The target was a DUF1125 domain-containing protein from Lactococcus, with the sequence: MTVESLLKKLDAGINIILKDTHDRTLINFIYRGHTEMFDSAFLNREVNIFRTNCSGTVIVNLEDTKND

The starting binder was this nanobody, numbered sequentially along its chain: QVQLQESGGGLVQPGGSLRLSCAASGFTSRGLSMSWVRQAPGEGREWVSRIDLSSGTTYYADSVKGRFTIARDNVKNTLYLLMDSLKSDDTAVYYCARLAYDSSTRQYYLYWGQGTQVTVSS

Computed backbone of the complex, before any changes:
Amino acid sequence: MTVESLLKKLDAGINIILKDTHDRTLINFIYRGHTEMFDSAFLNREVNIFRTNCSGTVIVNLEDTKND
Amino acid sequence: QVQLQESGGGLVQPGGSLRLSCAASGFTSRGLSMSWVRQAPGEGREWVSRIDLSSGTTYYADSVKGRFTIARDNVKNTLYLLMDSLKSDDTAVYYCARLAYDSSTRQYYLYWGQGTQVTVSS
């Protein structure tokens, strides 16, 4: 699934951390309910796995791109 | 220090026009997209328009198509929102947002401006 597809399933106000395959943080942000502000390449990145922590943060490990 | 500064808001009558500006300064990272997002009193933020910085492709919310135009001056590193045929429903604080990627930190950064007030009243 893509980053766009995942975000569209989430409520606004959720804190989101995207990570690469080496568990390094790519971005930490509050999702405000709109995917359209992100560029197409960002939205098309593939999700490897995701989980939530006890604070309700969604933590997402992405597949690598050649620009990582 | 990186900064986004909006300007050009004001009071206008219905049917009027305004041009908003968002000056970007201090960015050494690669810009991926810039957007306009608005927030009316007592409401959540609503995305208005985006430009992809590599392709120049523009996108608009259905509520503003045909009335608003997003444009960028690459020399001045300034984003514009040209607003025509303004309605009372367009009354909001308008924010500029920028998504960037920094290869030295290998991170994306999402930046927001402070906002500029647009008021459309009869």
């Amino acid at each position: 699934m893509t980053v766009e597809s995942l975000l569209k399933k989430l409520d606004a106000g959720i804190n989101i951390i995207l990570k690469d395959t080496h568990d390094r943080t790519l971005i930490n942000f509050i999702y405000r309910g709109h995917t359209e502000m992100f560029d197409s390449a960002f939205l098309n990145r593939e999700v490897n796995i995701f989980r939530t922590n006890c604070s309700g943060t969604v933590i997402v490990n992405l597949e690598d791109t050649k620009n990582d | 220090q990186v900064q986004l500064q909006e300007s050009g808001g004001g009071l206008v009558q219905p049917g009027g026009s305004l041009r908003l500006s968002c000056a970007a300064s201090g960015f050494t990272s690669r810009g991926l997209s810039m957007s306009w997002v608005r927030q009316a009193p007592g409401e959540g933020r609503e995305w208005v328009s985006r430009i992809d910085l590599s392709s120049g492709t523009t996108y608009y919310a259905d509520s503003v198509k045909g009335r608003f135009t997003i444009a960028r001056d690459n020399v001045k590193n300034t984003l514009y929102l040209l607003m025509d045929s303004l309605k009372s429903d367009d009354t909001a604080v308008y924010y500029c947002a920028r998504l960037a990627y920094d290869s030295s930190t290998r991170q994306y950064y999402l930046y927001w401006g402070q906002g500029t007030q647009v008021t459309v009243s009869s």

Every structure and outcome described here was computed, and none was confirmed by experiment.

The first mutant carried L32→N in the binder's CDR1, and predicted affinity stayed about level. Leucine had rested against the target's D39, whereas asparagine found no lasting partner. Elsewhere, binder R50 lost touch with target F38 and binder L99 with target F42, while binder Q107 picked up target T25. These shifts had little net effect, and the starting design remained the running best.

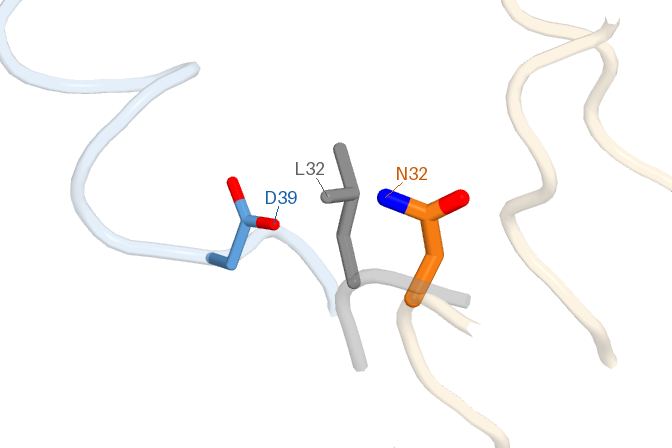
L32→N is shown beside target D39, with the old side chain in gray, the new one in orange and the target in blue. In every panel, a dashed line is a polar contact in that particular model; the text goes by what most predictions agree on, which may be fewer bonds.

Y101→W and Q107→R, both in CDR3, were together predicted to stabilize the complex. Tyrosine had only grazed the target's N67, but the larger tryptophan ring lay against its L26, a plausible hydrophobic match. Arginine at 107 leaned on target T25, where glutamine had touched L26. The neighboring binder R106 also gained a hydrogen bond to the backbone of target D68. Neither replacement could be credited alone, and both passed into the new running best.

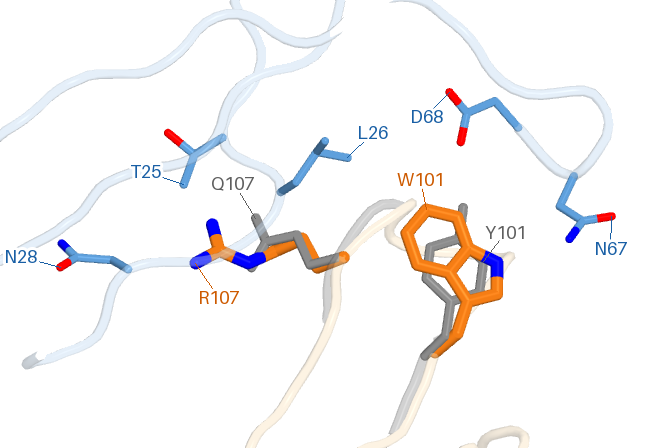
Y101→W and Q107→R are shown with target T25, L26, N67 and D68.

Combining R50→Y in CDR2 with the reversal R107→Q made predicted affinity fall sharply. Binder R50 had hydrogen-bonded to the backbone of target E36 and F38 and lain along M37; the mutant could no longer be placed reliably on the target. A rigid tyrosine probably could not reproduce the bonds of arginine's flexible, charged side chain, although the change at 107 left the cause uncertain.

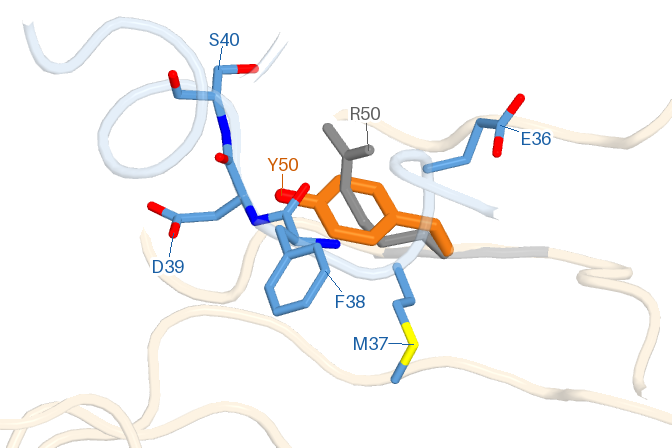
R50→Y is overlaid on the earlier pose, next to the target stretch from E36 to S40.

A mutant with W101→N and R107→Y came out far behind in the prediction. These CDR3 positions had covered the target's L26 and T25, respectively, and no dependable binding arrangement emerged once they were changed. Small, polar asparagine would offer a leucine much less surface than tryptophan did, but the new tyrosine may also have contributed.

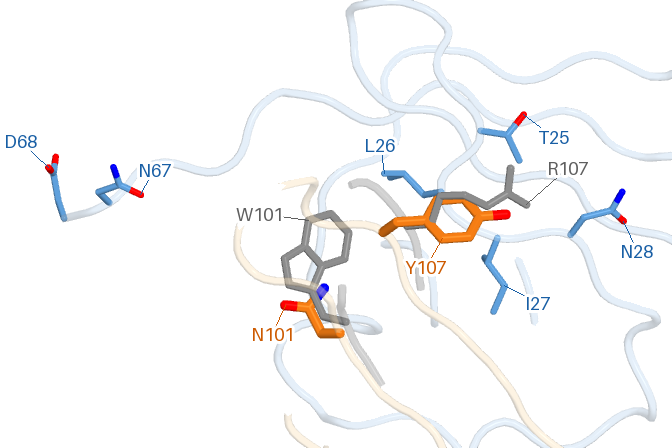
W101→N and R107→Y appear with target T25, L26, I27 and N28.

S33→K in CDR1 and L99→W in CDR3 were computed to be highly unfavorable as a pair. The serine had hydrogen-bonded to the backbone of target M37 and touched D39, while the leucine had sat against target F38 and F42. The mutant's position on the target was uncertain. Both replacements added bulk where the chains already met, so crowding was a reasonable guess.

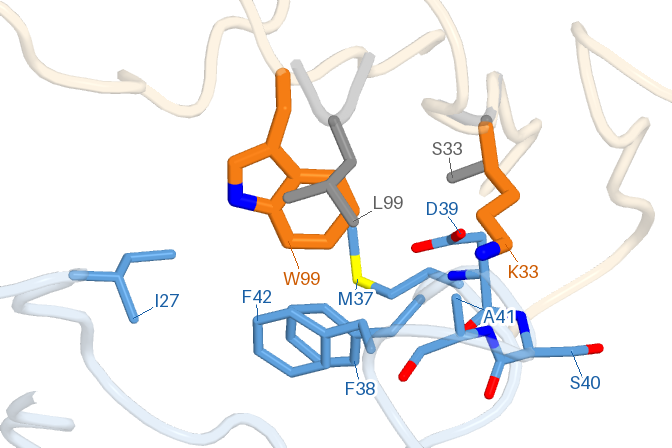
S33→K and L99→W are laid onto the earlier pose near target M37, F38, D39 and F42.

The combination of L32→N, R106→E and Y108→W was predicted to destabilize the complex. In CDR3, glutamate at 106 turned a like-charge encounter with target R24 into a salt bridge, but gave up arginine's hold on target D68. Tryptophan at 108 kept the backbone pairing with target L26 and the packing against L26, I27 and F42, yet lost tyrosine's hydrogen bond to target R45. Binder positions 32, 33 and 52 also loosened around target D39. The new salt bridge apparently did not repay these losses.

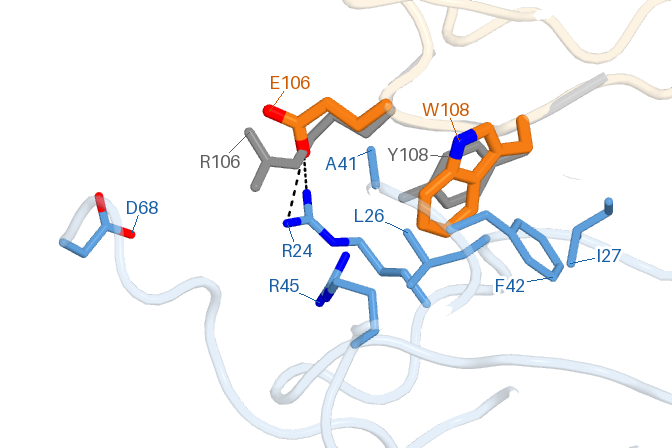
R106→E and Y108→W are drawn with target R24, L26, F42, R45 and D68.

With D52→K alone in CDR2, predicted affinity fell. Aspartate had lain against the target's D39 and hydrogen-bonded to its S40. Lysine might have seemed a natural partner for the acidic D39, but it hardly reached that residue and made no bond to S40. Binder R50 formed a salt bridge with D39 instead, while binder L32 and S33 lost contact with it. The fit of the short side chain seemed to matter more than opposite charge.

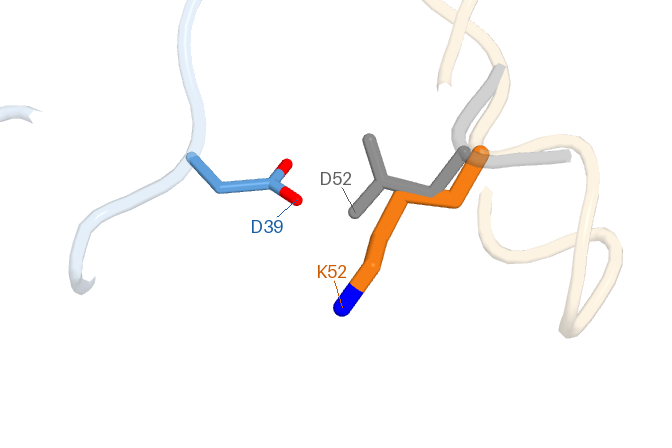
D52→K is shown near target D39, with the old binder laid onto the new pose.

L53→A, one position along in CDR2, was predicted to be tolerated, with no real gain or loss. Neither leucine nor alanine made a persistent contact with the target, which probably explained why trimming the side chain mattered so little. The running best still carried only Y101→W and Q107→R.

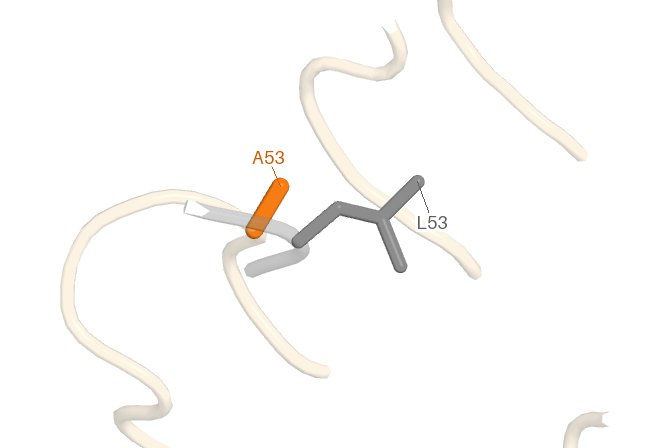
L53→A is shown with no target residue near enough to draw.

A CDR3 mutant combining L99→F, R107→Q and L110→I came out ahead in the prediction. Phenylalanine kept leucine's contacts with target F38 and F42 and extended to D39, placing an aromatic ring beside aromatic partners. The restored glutamine returned from target T25 to L26. Isoleucine at 110 stayed on target F38 but exchanged M37 for I27. This comparison could not separate their contributions, and all three entered the running best.

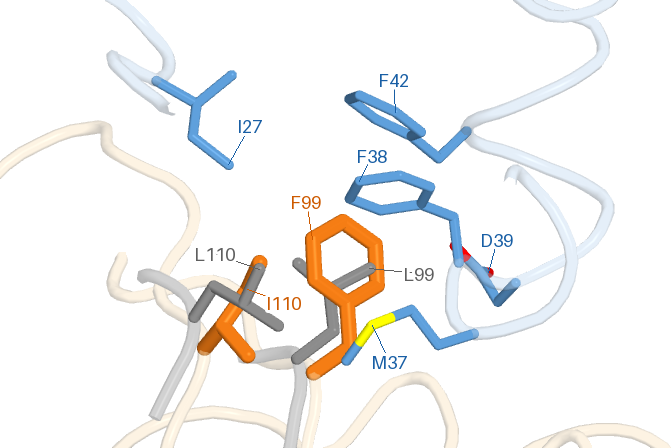
L99→F and L110→I appear among target I27, M37, F38, D39 and F42.

Together, R50→L, D52→S and F99→V were predicted to be severely damaging. The original residues had gripped the target from E36 to F42, and without them no trustworthy complex was modelled. Leucine could not supply arginine's hydrogen bonds, and serine and valine were both smaller than what they replaced, so several losses may have added up.

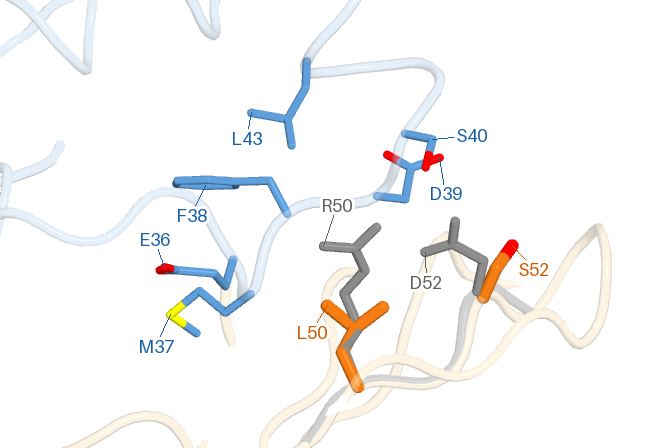
R50→L and D52→S are superimposed on the earlier pose beside target E36 through S40.

The single reversal F99→L was computed to be unfavorable. Leucine still touched the target's F38 and F42 but no longer reached D39. Because nothing else was replaced, this mutant isolated the benefit of phenylalanine, which probably came from its broad ring covering the patch more fully. F99 stayed in the running best.

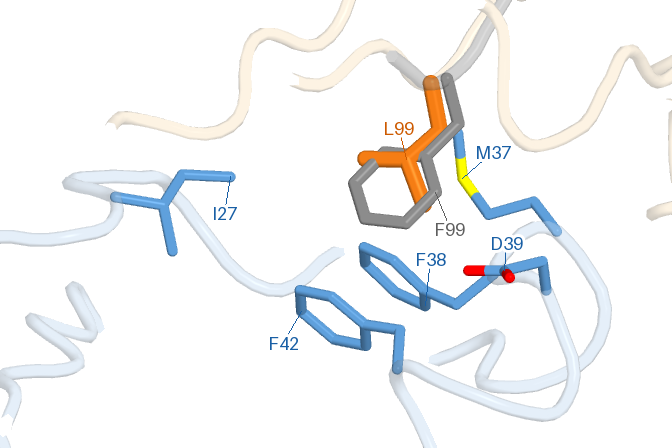
F99→L is shown with target F38, D39 and F42.

Pairing D52→L with F99→M sent predicted affinity down steeply. No convincing placement of the binder remained from which to read new contacts. Leucine lacked the polar group with which D52 had bonded to target S40, and methionine put a flexible chain where a flat ring had met target F38, D39 and F42. Either could have been responsible.

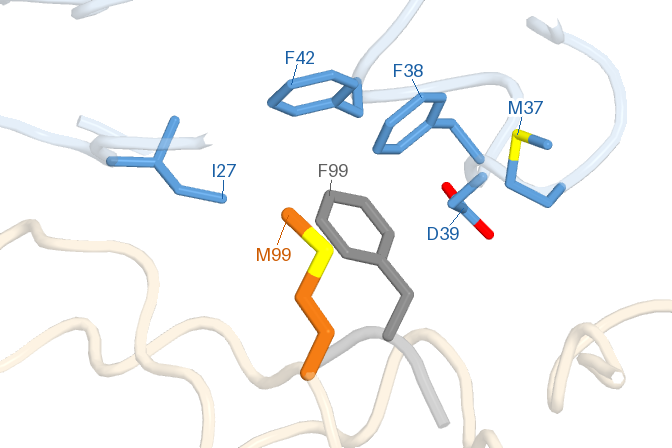
F99→M is drawn beside target I27, M37, F38, D39 and F42.

S33→Q, W101→S and Y108→V were jointly predicted to destabilize the complex greatly. Binder W101 and Y108 had both covered target L26, with the tyrosine also reaching the target's I27, F42 and R45. Shrinking them presumably removed much of that surface, while glutamine may have been too long for serine's place by the backbone of target M37. The mutant's binding mode was too uncertain to check either idea.

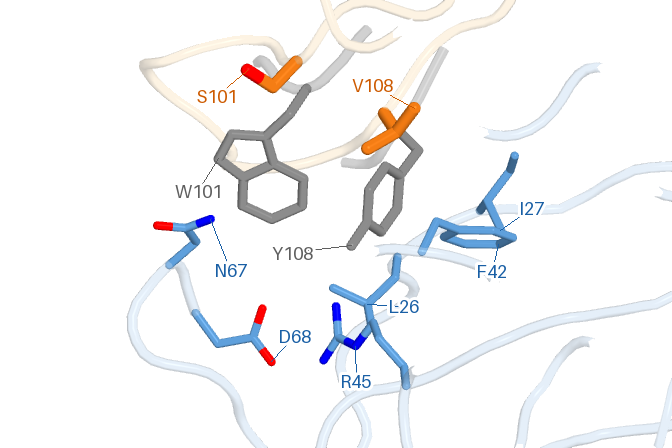
W101→S and Y108→V are overlaid on the earlier pose with target L26, I27, F42, R45 and N67.

The mutant bearing R50→H, Y59→H and I110→M came out far behind, with no well-defined complex in the prediction. In CDR2, R50 had bonded to the target backbone and Y59 to target S40, and histidine may have been too short to span either gap. The effect of methionine, where isoleucine had met target I27 and F38, could not be separated out.

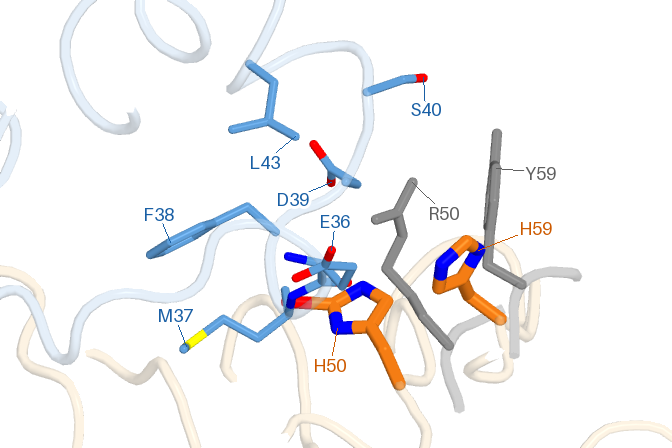
R50→H and Y59→H are shown alongside target E36 through S40 and L43.

With I110→L, which restored the starting residue in CDR3, predicted affinity rose. Isoleucine had pressed against target I27 and F38, whereas leucine only brushed M37. Meanwhile, the binder's framework residue V37 gained contact with that methionine. The contacts at 110 did not explain the gain by themselves, though leucine's different branching may have let the surrounding surface settle better. This mutant became the running best.

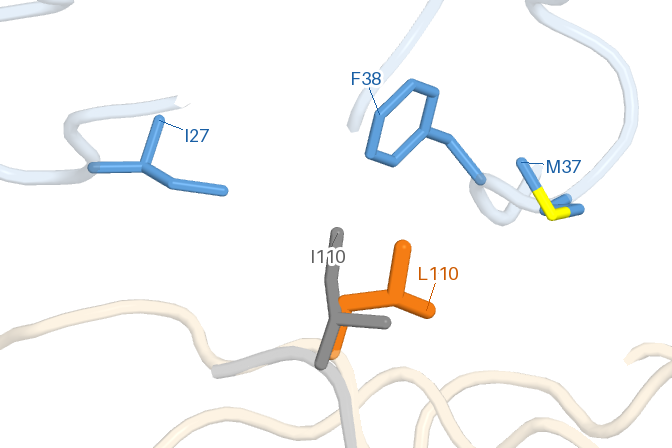
I110→L appears with target I27, M37 and F38.

S33→Y with Y108→M was computed to be strongly unfavorable, and the binder lost its clear docking position. A bulky ring at 33 may not have fitted where serine had approached target M37 and D39. Methionine at 108 remained hydrophobic but lacked the ring and hydroxyl of the tyrosine, which in the running best had hydrogen-bonded to target R45 and N67.

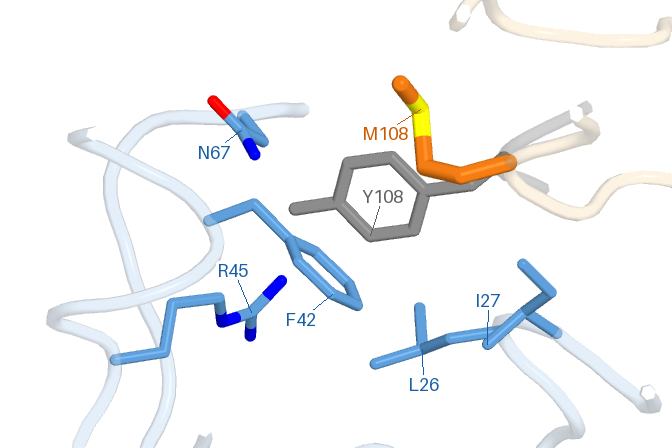
Y108→M is laid onto the earlier pose near target L26, I27, F42, R45 and N67.

The replacements S35→R in CDR1 and Y59→F in CDR2 were predicted to be very damaging. Serine had sat against the target's M37, a nonpolar neighbor that might accommodate a long, charged arginine poorly. Phenylalanine removed the hydroxyl with which Y59 could bond to target S40. With no reliable model of the mutant complex, both explanations stayed open.

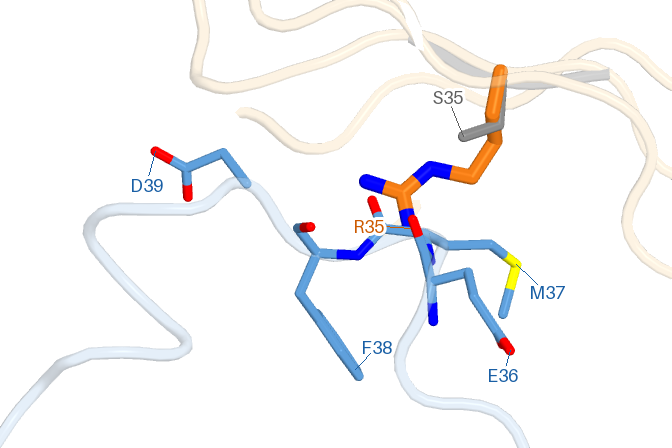
S35→R is superimposed on the earlier pose beside target E36, M37, F38 and D39.

On its own, R50→V caused a large fall in predicted affinity. Arginine had hydrogen-bonded to the target's S40 and to the backbone of E36 and F38, while lying against M37 and F38. With short, nonpolar valine, the prediction found no secure placement. This isolated the importance of position 50 and suggested that losing arginine had also hurt the mutants with tyrosine, leucine or histidine there. The running best was unchanged.

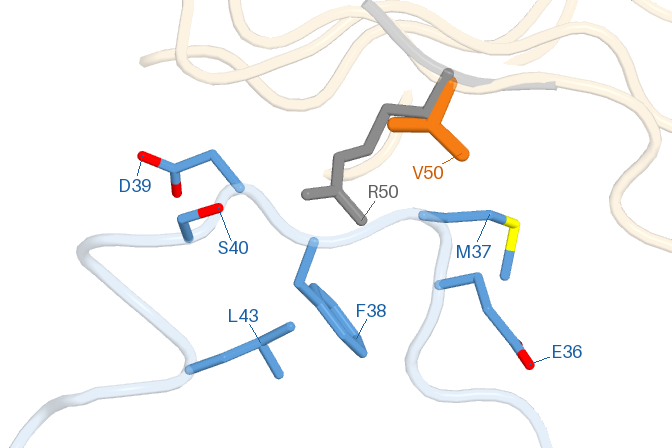
R50→V is overlaid on the earlier pose with target E36, M37, F38 and S40.

The best design overall was the one reached with I110→L, and it came out far ahead of the start in the prediction. Positions 107 and 110 had returned to their original residues, leaving only L99→F and Y101→W in its sequence: QVQLQESGGGLVQPGGSLRLSCAASGFTSRGLSMSWVRQAPGEGREWVSRIDLSSGTTYYADSVKGRFTIARDNVKNTLYLLMDSLKSDDTAVYYCARFAWDSSTRQYYLYWGQGTQVTVSS

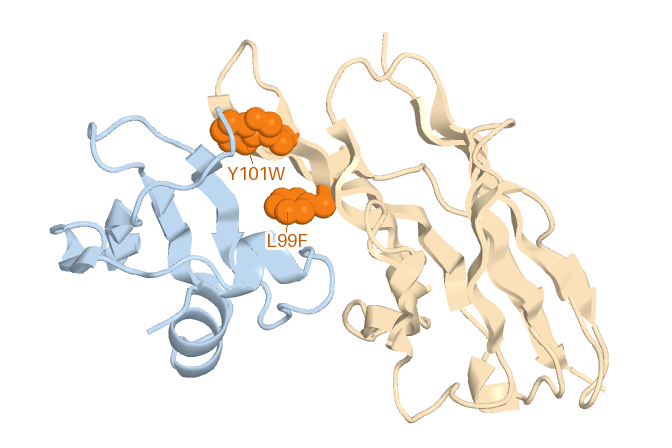
The whole final complex is shown with the target in pale blue, the binder in pale orange and the side chains that differ from the start as orange spheres.

Along the target stretch from E36 to S40, the predictions favored a binder with well-placed hydrogen bonds. Arginine at binder position 50 was the clearest requirement, probably for its combination of reach and hydrogen-bond donors. Aspartate at 52, preferred over lysine, and tyrosine at 59 both bonded to target S40. Small serines at 33 and 35 sat close to target M37, which the binder's framework residues V37 and W112 also touched. Every mutant that enlarged either serine fared badly, although each carried other replacements too.

On the target's hydrophobic surface of L26, I27, F38 and F42, the predictions favored aromatic residues in CDR3: phenylalanine at 99, tryptophan at 101 and tyrosine at 108. Only phenylalanine had the support of a single replacement, while the case for the others rested on contacts and combined mutants. Leucine was preferred over isoleucine at 110, and positions 32 and 53 each tolerated the replacement tried.

The predictions argued against removing R50, crowding the serines or stripping the rings from those CDR3 positions. They also gave no support to pairing charges with target R24 or D39 at the expense of existing packing and hydrogen bonds.